Designing a nanobody against chorismate mutase

The target is chorismate mutase from Streptomycetaceae: MPESVPHGDQPRPPRATEGIADDTAEQLSALDEQLIAQLVHRIRLARGHQLSRRAAGLPTTSLAQENAMLLRYAARLGDQGAGIALAILELSRPPASPAPAPERP

The starting nanobody, numbered sequentially, is: QVQLQESGGGLVQAGGSLRLSCAASGSFLKIYIAGWYRQAPGKLRELVAAINLLGTTEYADSVKGRFTISRDNAKNTVYLQMNSLKAEDTAVYYCNALIGASGRLSEYWGQGTQVTVSS

Folding the sequences together gives this model.
């Protein structure tokens, strides 16, 4: 139920939230939080899927799936969209080994 | 203008080796996906090997263990090392690449290079 605005041209209540630049910055911050949450969710799903496949002795990556993602992002966002997809894929790969390897004889 | 130029084809005896190169010419370009396809007379074009910018590769079953795809990003060049060649590898080999340039991502094909393996 919306509350009635008592009197004035202002559509909503507190003046601290009605600043023109502040409203846009708040909207961008909220969008960023949504984007980050979806990225974290996607990364978690992708890593879990890859680890399950590794445990089953199956290939953990698919060239066809990776290329489809690159193409899908590029179709909507251009060359830089392919770069975004690449970064997401890099974040989504589980580490090959948790222990450092270089000190072993 | 982006162009792909293949080189390294030719005539070789069975059991021999060849290295194909595919060089992309142009300024400020990035190869996201690249592959080698081949087509023998009377047959459909088939994927031989592919590689993306992450280094993930894929090979046709008929060439696994014998062929290796690699890339040199500084030279914008993709390679196909072909070892233990057989007569059945005789075909025209084509380079295919998905290349980013000037904010656009577009597909390009080379003109093809003949590989002939004699018995």

All structures and effects described here come from a structural model and are predictions that no experiment has verified.

1. Problem: What does Y32F+S102G do to the starting nanobody? Solution: It is predicted to be harmless, but brings no gain. The model cannot place the nanobody reliably with or without these CDR1 and CDR3 substitutions, so there are no contacts to compare. The starting design remains the baseline.

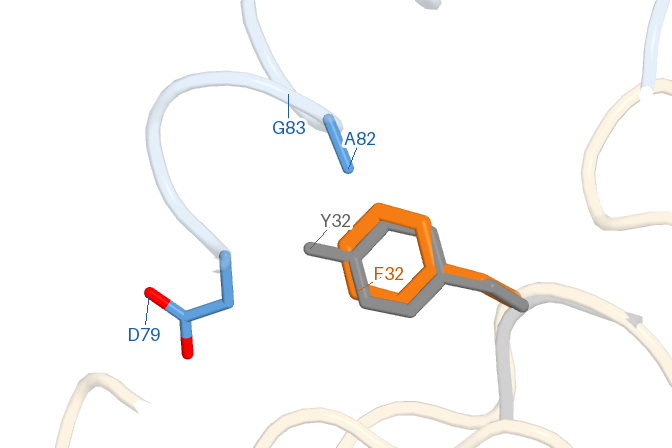
Y32F with target Asp79, Ala82 and Gly83; in close-ups, the old side chain is gray, the new one orange and the target's residues blue. These views use one predicted model apiece and draw its polar contacts as dashes; the description keeps to bonds found in a majority of the models.

2. Problem: How does I33L+L98A fare? Solution: It is predicted to improve binding and becomes the baseline. A defined binding mode emerges, with Leu33 in CDR1 resting against target helix residues Leu63, Glu66, Asn67 and Leu70, and Ala98 in CDR3 grazing Asn67 and Leu70. The smaller alanine may let that helix approach, though either substitution could be responsible.

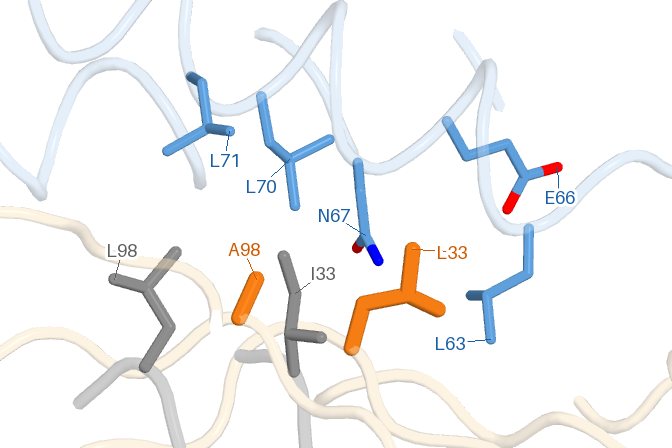
I33L+L98A with target Leu63, Glu66, Asn67, Leu70 and Leu71.

3. Problem: What follows from G100F+S106Y in CDR3? Solution: Predicted affinity is lower, so the baseline stays. Gly100 and Ser106 lightly touch target Asp79 and Leu71, respectively. With aromatic rings at both positions, the docking becomes uncertain, perhaps for lack of room.

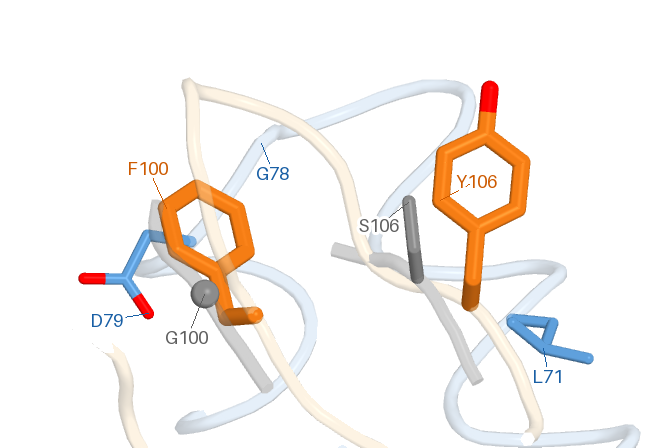
G100F+S106Y with target Leu71, Gly78 and Asp79.

4. Problem: What is the effect of S102G+R104Q in CDR3? Solution: Predicted affinity is about the same, and the baseline is unchanged. Neither serine nor glycine at 102 holds a lasting target contact, and Gln104 brushes target Asp79 just as Arg104 does. The positive charge appears to add little.

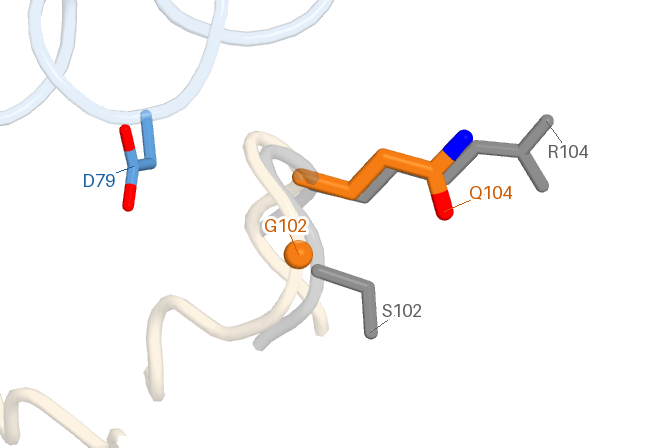
S102G+R104Q with target Asp79.

5. Problem: How does A98D+L105F affect binding? Solution: The variant is predicted to bind far more weakly and is dropped. In the baseline's CDR3, Ala98 borders target Asn67 and Leu70, while Leu105 lies against Leu70, Leu71, Ala74 and Ala82. The variant has no dependable placement. A charge beside this nonpolar patch, or a bulkier ring within it, may fit poorly.

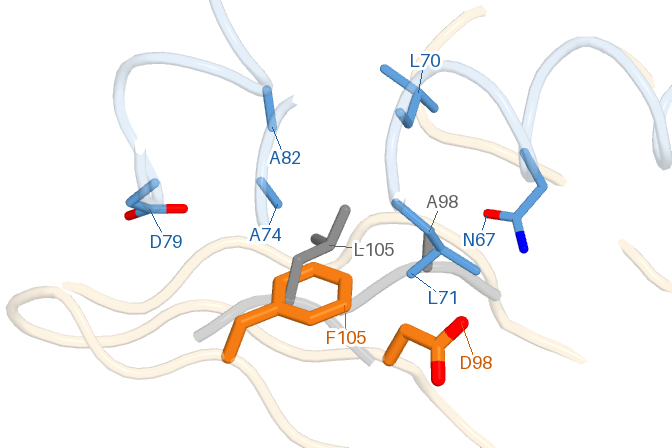
A98D+L105F with target Asn67, Leu70, Leu71, Ala74 and Ala82.

6. Problem: What happens with N52K+G103H? Solution: It is predicted to be harmful and is not kept. In CDR2, Lys52 retains the contact with target Leu86 but loses asparagine's hydrogen bond to Glu90. In CDR3, His103 only skims target Asp79, where Gly103 forms a backbone-to-backbone hydrogen bond. Binder Tyr32 also loses its bond to Asp79. New packing by binder Leu53 and Glu107 apparently cannot compensate.

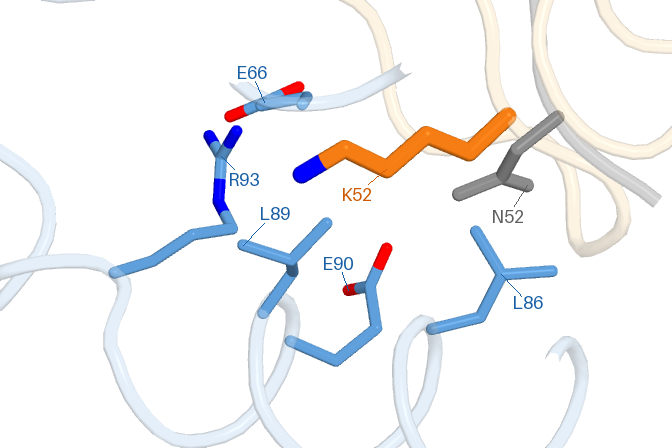
N52K with target Leu86, Glu90 and Arg93.

7. Problem: What does Y32H+L33A do in CDR1? Solution: It is predicted to impair binding severely, and the baseline stands. Tyr32 hydrogen-bonds to the backbone of target Asp79 and covers Ala82, Gly83 and Leu86, while Leu33 meets the other helix. The smaller replacements probably bury too little nonpolar surface, and the model no longer settles on an orientation.

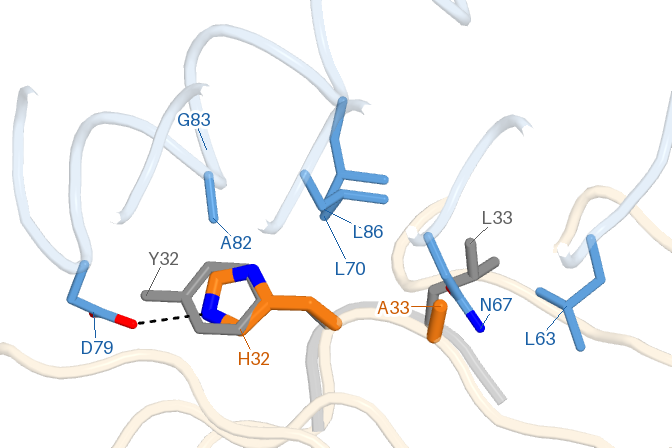
Y32H+L33A with target Leu63, Leu70, Asp79, Ala82 and Leu86.

8. Problem: How does N52V+G103T compare with the baseline? Solution: It is expected to be a much weaker binder and is discarded. Valine cannot reproduce Asn52's hydrogen bond to target Glu90, and branched threonine may disturb the backbone shape that lets Gly103 bond to target Asp79. No reliable complex remains to separate these effects.

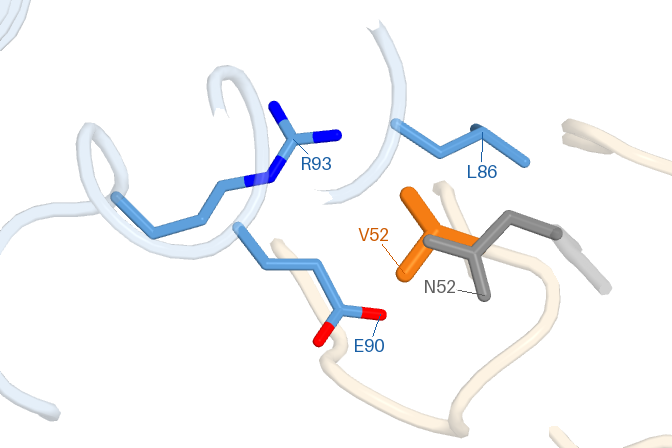
N52V with target Leu86, Glu90 and Arg93.

9. Problem: What comes of E58N+L105Q? Solution: The pair is predicted to impair binding and is set aside. Glu58 in CDR2 hydrogen-bonds to target Thr61 and forms a salt bridge with Arg93, which neutral asparagine cannot make. Gln105 brings a polar amide to the nonpolar patch around target Leu70. Either could explain why the placement becomes doubtful.

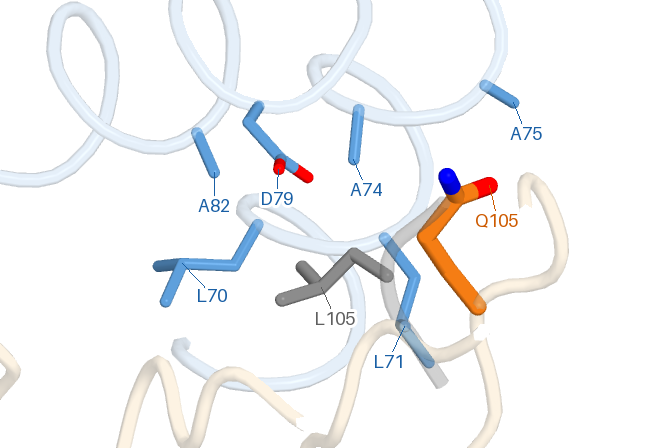
L105Q with target Leu70, Leu71, Ala74 and Ala82.

10. Problem: What does Y32I+A50S change? Solution: Predicted affinity is lower, and the baseline holds. The nanobody docks differently, with Ile32 against target Leu70 and Ala82, giving up tyrosine's contacts with Asp79, Gly83 and Leu86. Ser50 in CDR2 grazes target Leu63 as alanine does. The lost ring seems the likelier cause, though it is not tested alone.

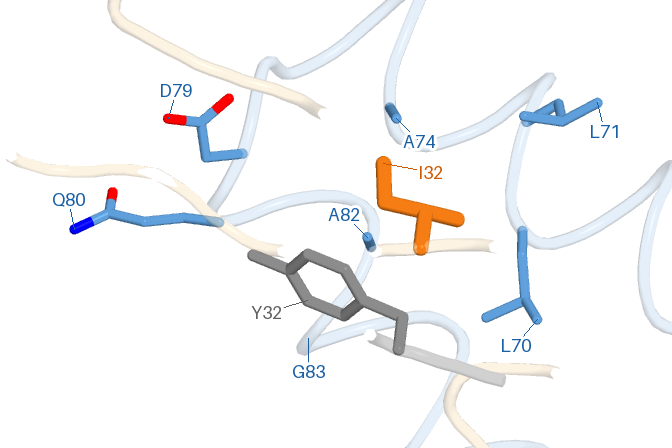
Y32I with target Leu70, Asp79, Ala82 and Gly83.

11. Problem: What is the result of L54G+E107K? Solution: It is predicted to be very harmful and is rejected. Leu54 in CDR2 leans on target Glu90, and Glu107 in CDR3 hydrogen-bonds to target Asn67. Removing the first side chain and reversing the second's charge may undo both interactions, and the binding mode is left unresolved.

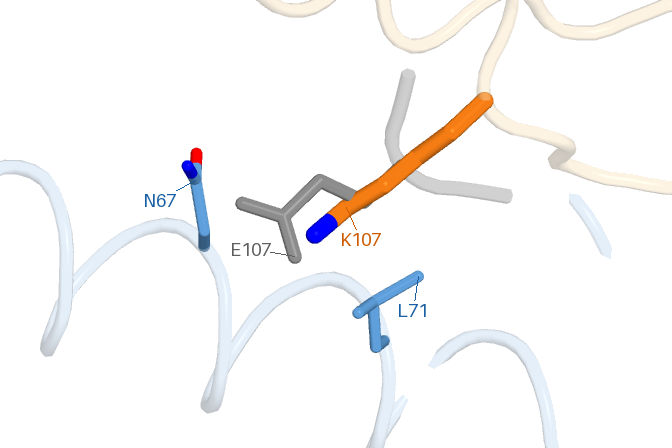
E107K with target Asn67 and Leu71.

12. Problem: How does A50V+N96L perform? Solution: The variant is predicted to bind more weakly, so it is not adopted. Binder Ala50 and Asn96 both adjoin target Leu63, and Asn96 hydrogen-bonds to Asn67. Leucine's side chain cannot make that bond, and valine may crowd the site. The docking becomes unreliable.

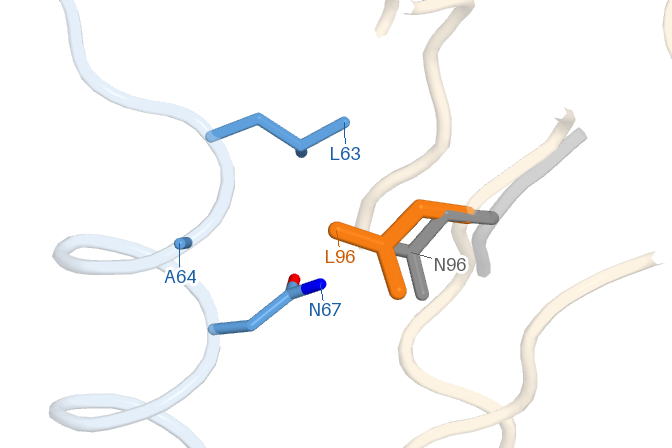
N96L with target Leu63, Ala64 and Asn67.

13. Problem: What does G100T+L105E do in CDR3? Solution: Predicted affinity is far lower, leaving the baseline in place. Threonine adds bulk near target Asp79, and glutamate puts a charge where Leu105 meets target Leu70 and Leu71. No clear placement survives. Together with steps 5 and 9, this suggests that position 105 suits a medium-sized aliphatic side chain.

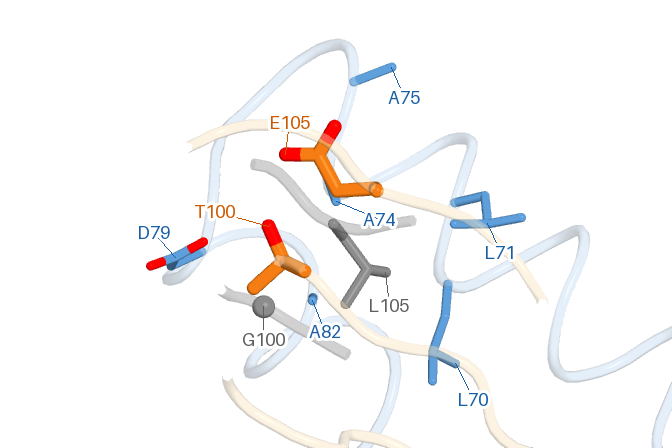
G100T+L105E with target Leu70, Leu71, Ala74 and Asp79.

14. Problem: What is the effect of L33I+T56S? Solution: It is expected to be a weaker binder and is not retained. Leu33 sits on the target helix around Asn67, while Thr56 in CDR2 hydrogen-bonds to target Glu90 and presses against Arg93. Both substitutions are conservative, and the contacts do not explain why the model loses confidence in the complex.

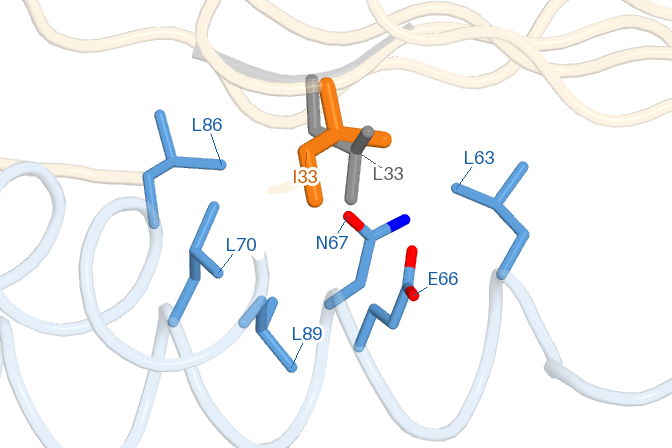
L33I with target Leu63, Glu66, Asn67 and Leu70.

15. Problem: How does L53S+G103L fare? Solution: The variant is predicted to bind much more weakly and is dropped, with no trustworthy docking. Leu53 in CDR2 only brushes target Leu86, whereas Gly103 bonds to the backbone of target Asp79. As in steps 6 and 8, a side chain at 103 may distort the loop, although each case includes another substitution.

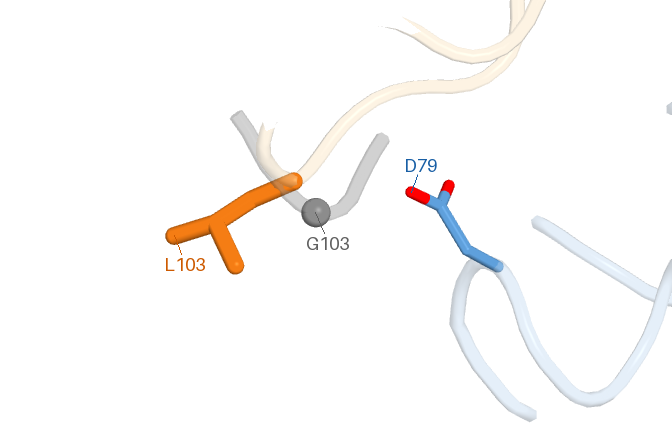
G103L with target Asp79.

16. Problem: What happens with Y32F+L53A? Solution: It is predicted to be helpful and becomes the baseline. Phe32 lacks the hydroxyl and the bond to target Asp79, but stays against Ala82, Gly83 and Leu86. Ala53 sits more snugly on target Leu86 than leucine does. As the nanobody shifts, its Asn52 reaches target Leu63 and hydrogen-bonds to Glu66, and its Leu33 trades Leu63 and Glu66 for Leu71. Y32F also appears in step 1, without a gain, but in a different background, so the credit here stays with the pair.

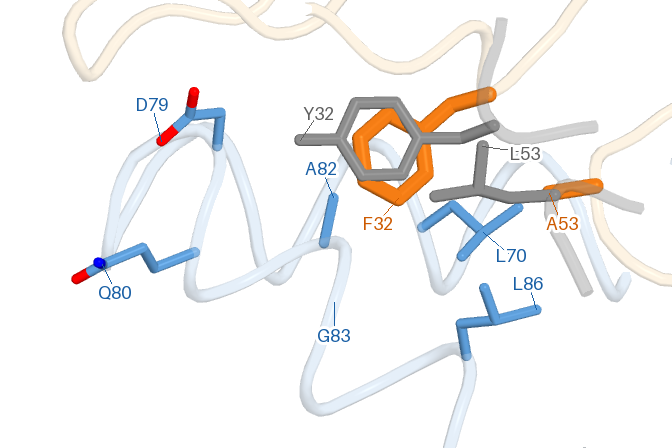
Y32F+L53A with target Asp79, Ala82, Gly83 and Leu86.

17. Problem: What does K30R+L33I do in CDR1? Solution: Predicted affinity is higher, and both substitutions are kept. Arg30 lightly touches target Gly83 as well as the Leu86 that lysine reaches, and Ile33 keeps leucine's contacts with target Asn67 and Leu71. These small differences hardly explain the gain. The contrast with step 14 suggests that the effect of L33I depends on its partner substitution or on the shifted orientation.

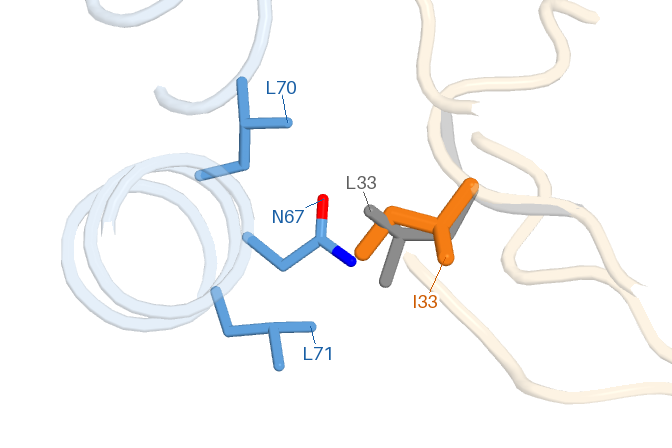
L33I with target Asn67, Leu70 and Leu71.

The best design carries K30R+Y32F+L53A+L98A, with position 33 back at isoleucine. It is predicted to bind far more tightly than the start, with moderate confidence in the interface.

Its sequence is: QVQLQESGGGLVQAGGSLRLSCAASGSFLRIFIAGWYRQAPGKLRELVAAINALGTTEYADSVKGRFTISRDNAKNTVYLQMNSLKAEDTAVYYCNAAIGASGRLSEYWGQGTQVTVSS

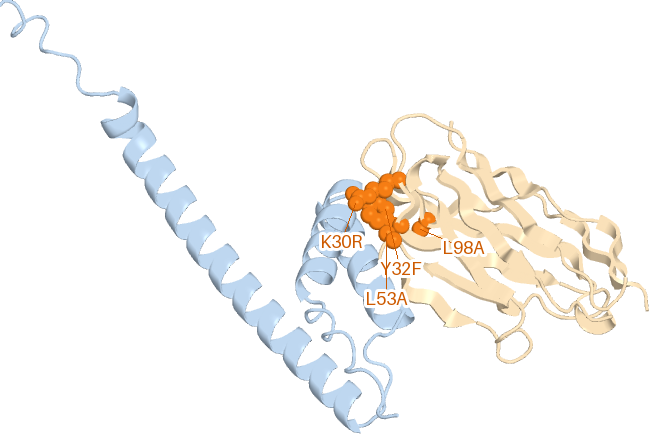
The final complex, with the target pale blue, the binder pale orange and side chains that differ from the start as orange spheres.

The predictions favor a binder that lays nonpolar side chains across the target's helices. That means an aromatic Phe32 on target Ala82 and Gly83, isoleucine or leucine at 33 on Asn67 and Leu71, a small Ala53 on Leu86, Leu54 against Glu66, Leu86, Leu89 and Glu90, and Leu105 on Ala74. Alanine at 98 accompanies every improvement.

Polar contacts complete the modelled interface. Binder Asn52 hydrogen-bonds to target Glu66 and Asn67, and Thr56 to Glu66 and Arg93, while both join Glu58 against target Leu63. The backbones of binder Ala101 and Gly103 hold target Asp79.

The predictions argue against adding side chains at binder Gly100 or Gly103, putting polar or aromatic residues at 105, stripping down 33 or 54, replacing Asn52 or Asn96 with residues lacking their amide, and reversing the charge at 107. Because substitutions come in pairs, each of these warnings is an inference.